The target was a glyoxalase/bleomycin resistance protein/dioxygenase from Micrococcales.

Target sequence: MPRIGRTTVLVSDQDAAIDFYTRALGFRVLFDATLETGFRSVHVGPGAVGDPGLWLVASSSDRVGAQTGGESLLVLYSEDLDADLARLADVGVQPHVGPAGAPGGRYAHVRDPWGTELVLVDAPPPGL

Starting minibinder sequence: SRERRELVRLLGRILVQAERFAARQPRRNGAGDPRTQEEVRLMVDDAIIFAAGQLRRFARRNQ

This is the structural model for those sequences.
């Protein structure tokens, strides 16, 4: 049975993307190396490089920010939605949907600087 | 064909660069440890996946 590994996020500038995803979401740089051809591979995420994370891929195509054609790319589980939204606000990002929903199941939609949509969801407490 | 020759050159460059990638990193640390086989594999796999995407987009433009 396969496991989810890395999800491709197209960006126009990998350094700017590292700055955003580490500052706004608290991710770490898990891998960052460049071949002599100029191909640079960058992974960011909350865990180790073998855990689910983002593959930040440089692109100049129209697909940057539009990989799904209008749908969200990822749903992220948030343990403290207000704190996560405040961190996003500190880097200039406001939700374009929400925060909305009932306590313990709130959600918000945000975009990264390239337009890629992410959904943050308040996880319900265990045992409810 | 010209496109096939470009693909072969790209794959050859990826292999050469993977070898250089593995060799260069041990000297940066000064610890004498080589870059791990897992890191080399990750970089090679990422480069191949990226190159395949570039070649597919190239082929579509030439249809």
């Amino acid at each position: 049975m396969p496991r989810i590994g890395r999800t491709t996020v197209l960006v126009s500038d990998q350094d700017a993307a590292i700055d955003f995803y580490t500052r706004a979401l608290g991710f770490r740089v898990l891998f960052d190396a460049t071949l002599e051809t100029g191909f640079r591979s960058v992974h960011v995420g909350p865990g180790a490089v073998g855990d689910p994370g983002l593959w930040l891929v440089a692109s100049s195509s129209d697909r940057v920010g539009a990989q799904t054609g209008g749908e969200s790319l990822l749903v992220l589980y948030s343990e403290d939605l207000d704190a996560d939204l405040a961190r996003l606000a500190d880097v200039g990002v406001q939700p374009h949907v929400g925060p909305a929903g009932a306590p313990g199941g709130r959600y918000a939609h945000v975009r990264d600087p390239w337009g890629t949509e992410l959904v943050l969801v308040d996880a319900p407490p265990p045992g409810l | 064909s010209r496109e096939r020759r470009e693909l072969v050159r790209l794959l050859g460059r990826i292999l050469v660069q993977a070898e250089r990638f593995a060799a260069r990193q041990p000297r940066r640390n000064g610890a004498g440890d080589p870059r791990t086989q897992e890191e080399v594999r990750l970089m090679v796999d990422d480069a191949i996946i990226f190159a395949a995407g570039q070649l597919r987009r190239f082929a579509r433009r030439n249809q």

All structures and binding effects described here were computed, not measured.

The first variant combined Arg20Thr, Leu42Val and Phe50Trp in the binder, and predicted affinity fell relative to the start. Arg20 had formed a salt bridge with target Glu36, Leu42 had rested on target Phe31 and His43, and Phe50 on target Phe39 and Val57. The variant could not be placed reliably, leaving the cause unclear.

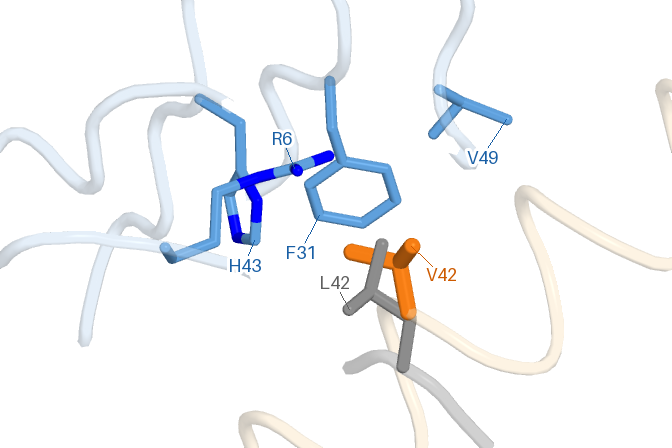
Leu42Val, with the old side chain in gray, the new in orange, and target Arg6, Phe31, His43 and Val49 in blue. Here and below, any dashes link polar atoms that lie close in one sampled model; a bond that most other predictions lack is treated as absent in the text.

With Gln17Glu, Phe21Trp and Arg57Glu, predicted affinity rose sharply, making this the best design so far. Glu57 turned a like-charge pairing with target Arg63 into a salt bridge and hydrogen-bonded to target Ser61, although it lay near target Asp62. Trp21 laid a larger ring over target Phe31, Ala33 and Leu35. Binder positions 17, 20 and 24 lost their polar bonds to target Glu36, while Ile14 reached target Thr37 and Phe39, and Arg60 paired with target Asp62. Better charge matching and fuller packing plausibly contributed, but no replacement was isolated.

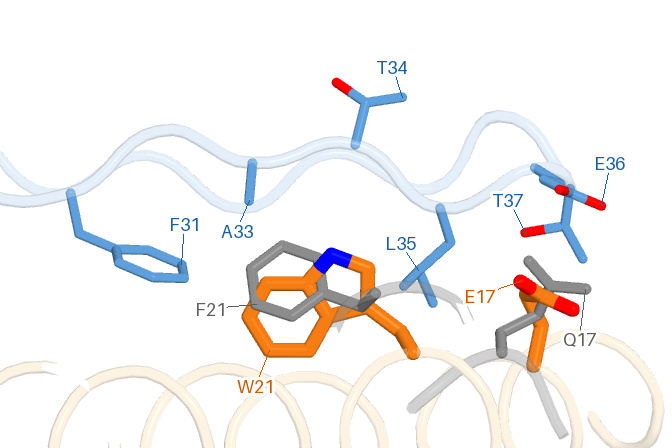
Gln17Glu and Phe21Trp beside target Phe31, Ala33, Leu35, Glu36 and Thr37.

Trp21Tyr, Met43Glu and Arg60Gln, made in that new design, had a strongly negative predicted effect. No dependable binding geometry emerged. Met43 had sat among target Phe31, Ala33, Leu35, Phe39 and Ser41, a largely nonpolar patch probably ill suited to a carboxylate. Shrinking the ring at 21 and removing the charge that paired with target Asp62 may also have mattered.

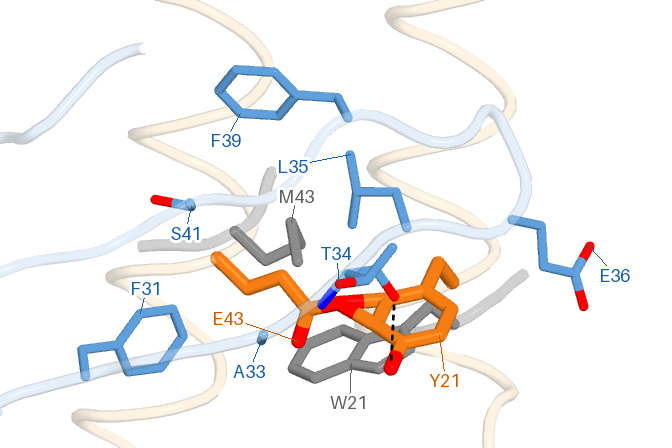
Met43Glu and Trp21Tyr with target Phe31, Ala33, Leu35, Phe39 and Ser41.

Glu38Ile, Ile48Ala and Phe50Tyr raised predicted affinity, and all were carried forward. Ile38 offered target Val49 a nonpolar partner and also reached target Gly50. Tyr50 kept the phenylalanine's contacts with target Phe39, Trp55 and Val57, whereas position 48 made no lasting contact before or after. Binder Arg35 additionally met target Val49 and hydrogen-bonded to the backbone of target Leu30. The individual contributions could not be separated.

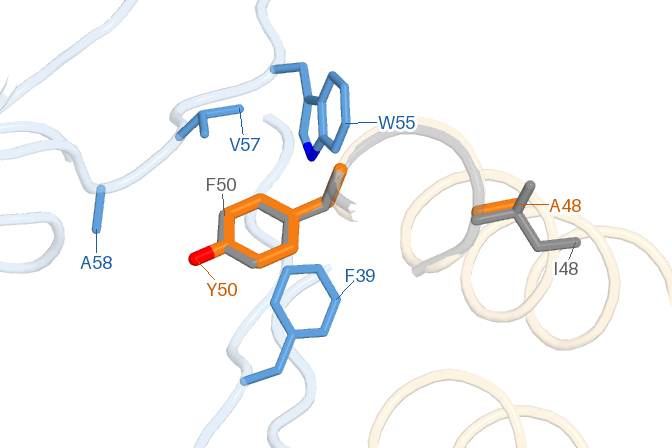
Phe50Tyr and Ile48Ala with target Phe39, Trp55, Val57 and Ala58.

After Leu42Ser, Asp46Met and Arg60Asp, predicted affinity fell steeply. Asp46 had formed a salt bridge with target Arg6 and hydrogen bonds with target Ser41 and His43, which methionine could not reproduce. Serine offered less nonpolar surface to target Phe31, and Asp60 reversed a charge that had complemented target Asp62. These explanations remained tentative because the new complex was not modelled reliably.

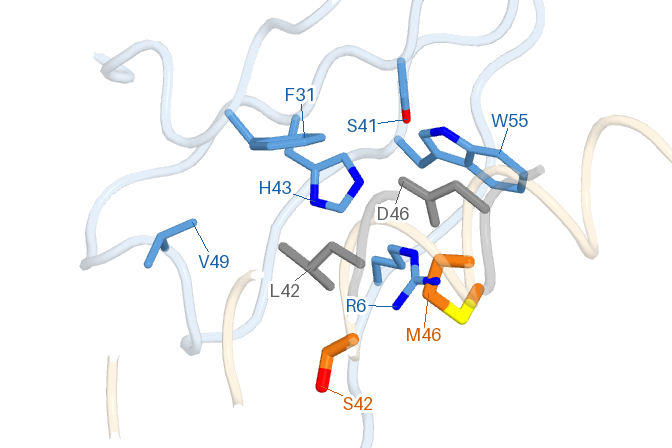
Asp46Met and Leu42Ser, laid onto the earlier design's pose, with target Arg6, Phe31, Ser41, His43 and Trp55.

Arg35Lys alone left predicted affinity essentially unchanged and was not kept. Lysine still lay against target Val49 but lost the hydrogen bond to the backbone of target Leu30, suggesting that this bond contributed little.

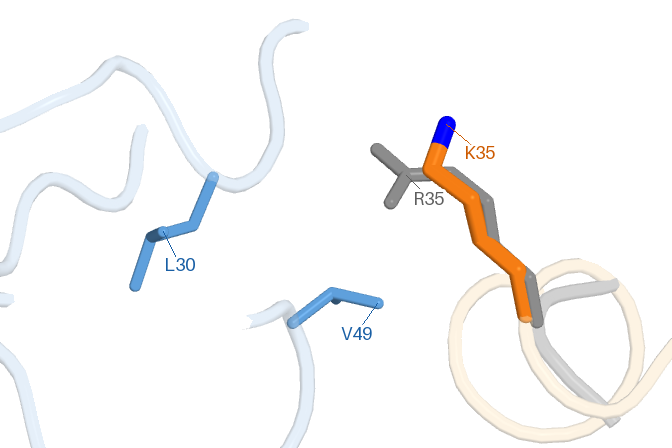
Arg35Lys beside target Leu30 and Val49.

The predicted effect of Glu17Gln, Ile38Glu and Glu57Asp was strongly negative. Gln17 gained hydrogen bonds to target Glu36 and Thr37, but Glu38 returned a charge to the surface of target Val49, from which binder Arg35 withdrew. The shorter Asp57 paired with target Arg63 and lost the bond to target Ser61. The changes at 38 or 57 may have outweighed any benefit from the new bonds.

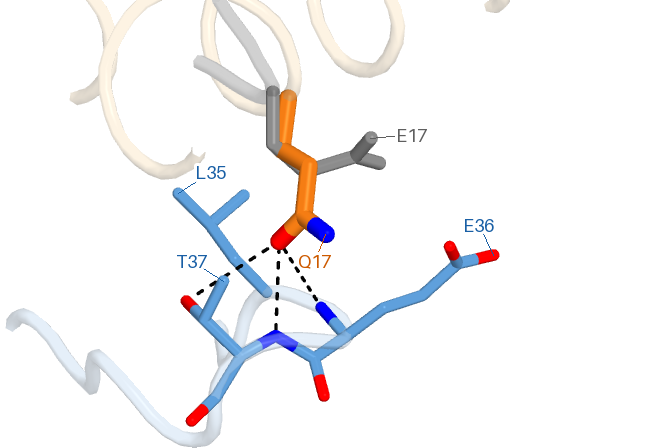
Glu17Gln with target Leu35, Glu36 and Thr37.

Combining Glu17Gln with Glu39Met and Tyr50Phe lowered predicted affinity greatly. Gln17 again hydrogen-bonded to the target loop, Met39 stayed on target Phe31, and Phe50 retained the tyrosine's packing partners. Elsewhere, binder Asp46 lost its salt bridge to target Arg6, and Met43 left target Ser41. Those indirect shifts may have mattered, as contacts at the replaced positions did not explain the drop.

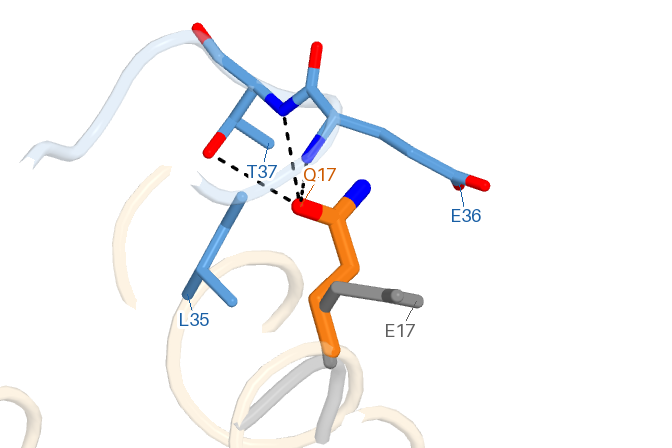
Glu17Gln alongside target Leu35, Glu36 and Thr37.

Pro26Leu had a positive predicted effect and became part of the best design so far. Neither residue made steady contact with the target, and binder Arg35 lost its bond to target Leu30, so the interface offered no explanation. Position 26 lay in the binder's first helix, where leucine may have supported the fold better than proline, which lacks a backbone amide hydrogen.

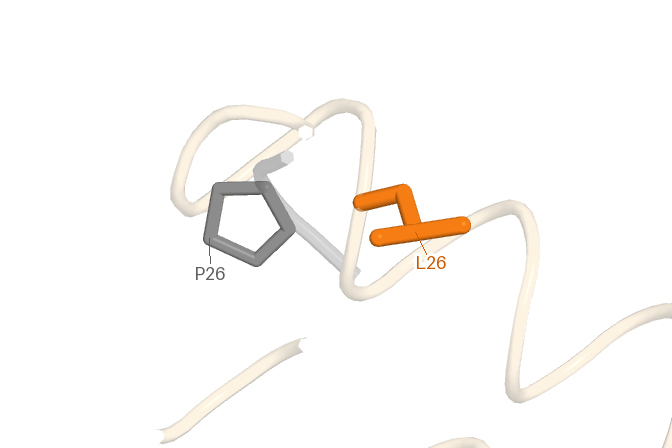
Pro26Leu, with no target residue near enough to be drawn.

For Glu17Tyr, Ala18Ser and Asp46Glu, predicted affinity fell markedly. Tyr17 stayed against target Leu35, Glu36 and Thr37, and position 18 still only grazed target Leu35. Glu46 touched target His43 and Trp55 but lost the aspartate's polar bonds to target Arg6, Ser41 and His43. This suggested that the site depended on side-chain length as well as charge, though the other replacements could have contributed.

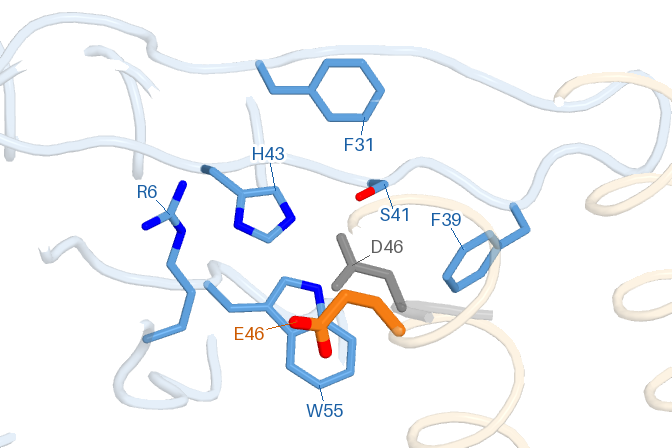
Asp46Glu among target Arg6, Ser41, His43 and Trp55.

A variant carrying Ala18Pro, Glu39Gln and Ile49Val showed a large fall in predicted affinity. Pro18 pressed more closely on target Leu35, while Gln39 and Val49 stayed on target Phe31 and Trp55, respectively. With these partners preserved, possible causes included proline straining the first helix and the smaller valine covering less of the target's ring.

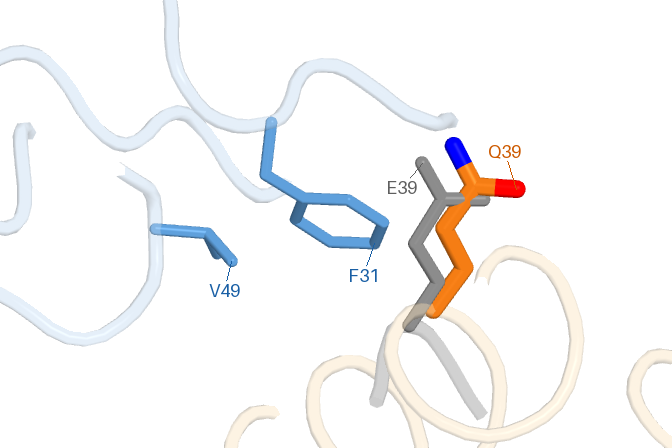
Glu39Gln with target Phe31 and Val49.

Together, Glu17Gln, Leu42Met and Glu57Asp had a negative predicted effect. Gln17 kept its packing partners, and Met42 added target Val49 to the leucine's contacts. Asp57 held the salt bridge to target Arg63 but no longer bonded to target Ser61, and binder Arg60 lost its pairing with target Asp62. The shorter acid may have fitted this loop less well.

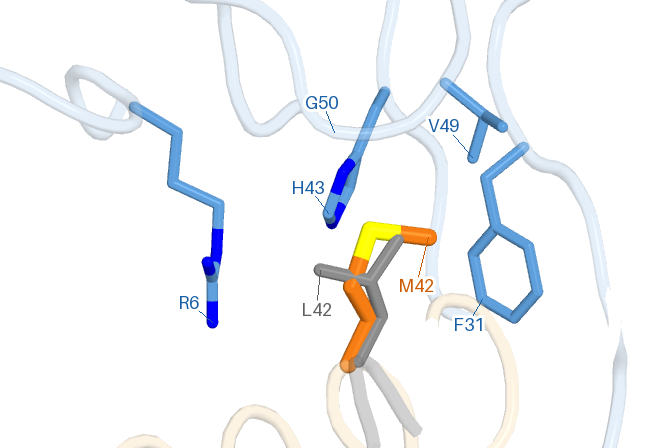
Leu42Met near target Phe31, His43 and Val49.

Met43Arg by itself made predicted affinity fall sharply. Arginine hydrogen-bonded to target Ser41 and the backbone of target Ala33, but gave up methionine's contact with target Phe39. Binder Trp21 also left target Ala33, and Asp46 lost its salt bridge. The new bonds apparently could not repay the cost of putting a long, charged side chain in a hydrophobic patch.

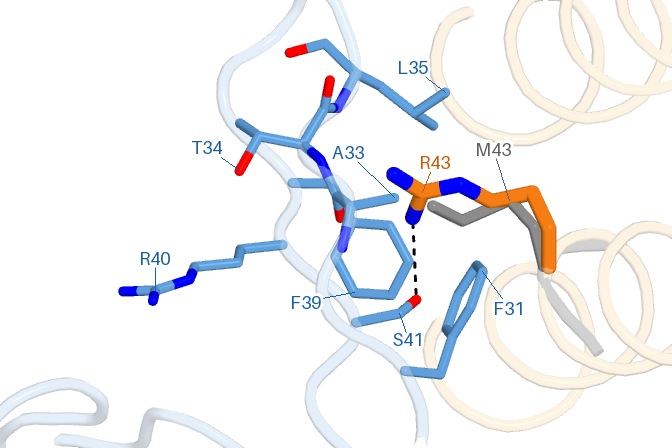
Met43Arg among target Phe31, Ala33, Leu35, Phe39 and Ser41.

The single replacement Tyr50Thr had a strongly negative predicted effect. Tyrosine had spanned target Phe39, Trp55 and Val57, of which threonine reached only Phe39. The links from binder Asp46 to target Arg6 and from Glu57 to target Ser61 also disappeared. A large ring probably both covered this surface and helped seat the second helix.

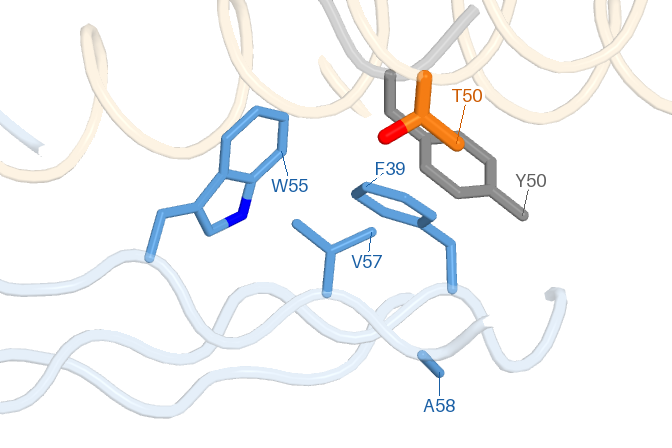
Tyr50Thr with target Phe39, Trp55, Val57 and Ala58.

When Arg35Asn, Glu57Pro and Arg60Glu were introduced, predicted affinity fell. None of the new residues engaged the target steadily, so position 35 left target Val49, and positions 57 and 60 released the target loop from Ser61 to Arg63. Binder Asp46 also lost its salt bridge. These losses, perhaps with helix distortion by proline, likely accounted for the decline.

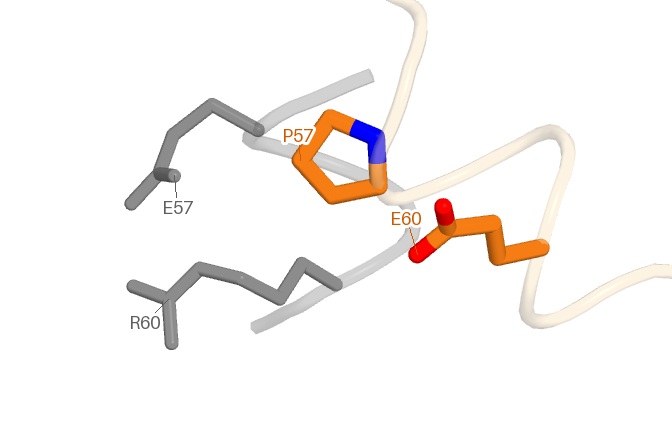
Arg60Glu and Glu57Pro, with the old binder laid onto the new pose and no target residue close enough to be drawn.

Glu39Val, Asp46Met and Arg60Asp sent predicted affinity far below that of the best design so far. Val39 remained on target Phe31, and position 60 switched its salt bridge from target Asp62 to target Arg63. Met46 lay against target Arg6, His43 and Trp55 without the aspartate's polar bonds, probably a poor exchange, although it was not tested alone.

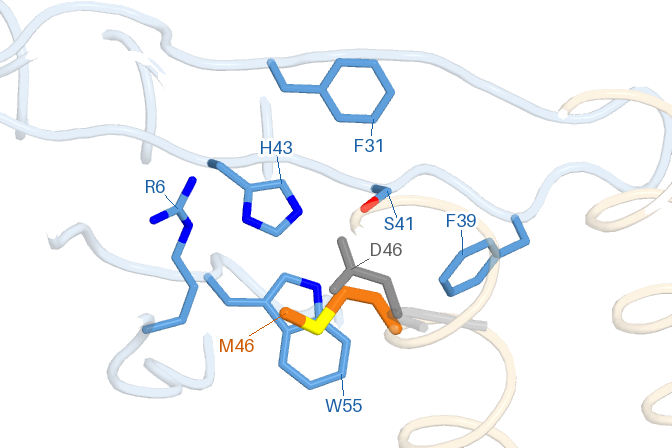
Asp46Met with target Arg6, Ser41, His43 and Trp55.

With Leu10His, Glu17Gln and Ala31Pro, predicted affinity held about level, and the variant was not adopted. His10 only brushed target Thr37, and loop position 31 still had no steady target partner. Gln17 shed both the like-charge pairing and the packing with target Glu36. Barring compensation, this suggested that earlier losses involving Glu17Gln arose mainly from its accompanying replacements.

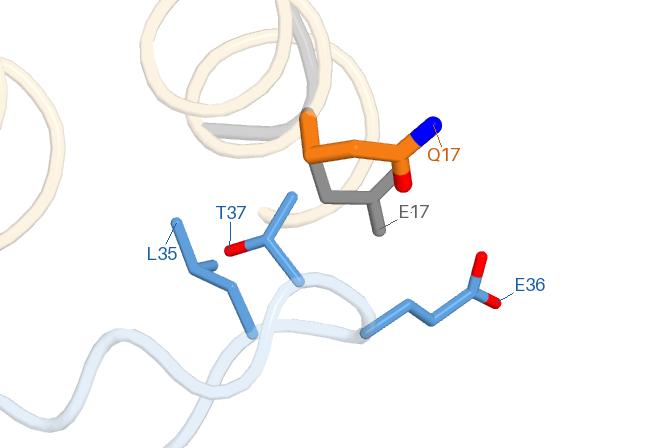
Glu17Gln next to target Leu35, Glu36 and Thr37.

Ala47Ile lowered predicted affinity. Alanine had only skimmed target Phe39, whereas isoleucine packed against it. The added contact did not itself explain the result, but a branched side chain may have crowded a closely fitting part of the interface.

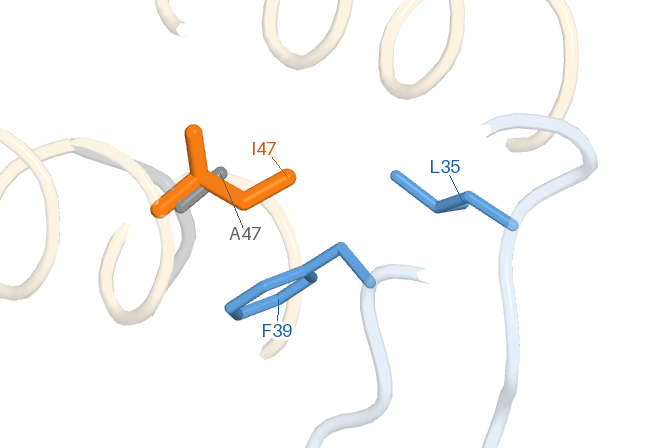
Ala47Ile beside target Leu35 and Phe39.

For Trp21Ile, the predicted effect was large and negative. Tryptophan had covered target Phe31, Ala33 and Leu35, of which isoleucine scarcely reached even Leu35. Binder Met43 also lost contact with target Phe39 and Ser41, suggesting that the ring had supported neighbouring packing. New hydrogen bonds from Glu17 to target Glu36 and Thr37 did not compensate.

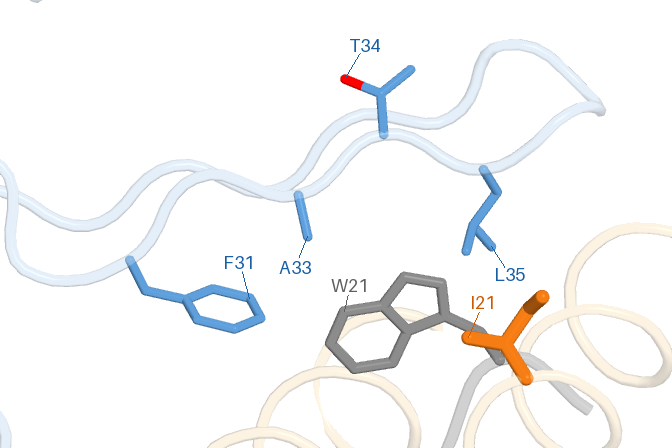
Trp21Ile with target Phe31, Ala33, Thr34 and Leu35.

The best design overall carried Gln17Glu, Phe21Trp, Pro26Leu, Glu38Ile, Ile48Ala, Phe50Tyr and Arg57Glu. Its predicted affinity was far above that of the start, and its interface was modelled with confidence.

Final sequence: SRERRELVRLLGRILVEAERWAARQLRRNGAGDPRTQIEVRLMVDDAAIYAAGQLREFARRNQ

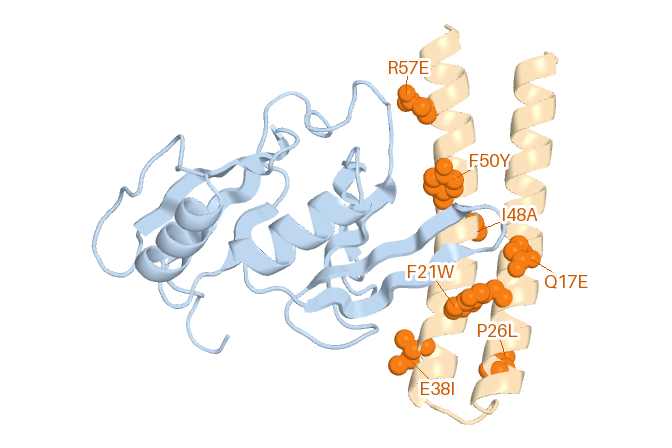
The final complex, with the target in pale blue, the binder in pale orange and side chains differing from the start as orange spheres.

The predictions favored a binder that covered the target's hydrophobic strands with a large aromatic residue at 21, methionine at 43 and an aromatic ring at 50. Single replacements argued against shrinking either ring, placing a charge at 43 or enlarging Ala47. Binder Ile14, Ile38, Leu42 and Ile49 extended this nonpolar surface.

On the less direct evidence of combined replacements, the predictions favored aspartate at 46, over glutamate or methionine, to meet target Arg6, Ser41 and His43. They also favored Glu57 and Arg60 opposite target Arg63 and Asp62, respectively. Positions 17 and 35 appeared to tolerate conservative changes. Proline within the helices was disfavored, most clearly at 26, and extra hydrogen bonds did not make up for lost hydrophobic packing.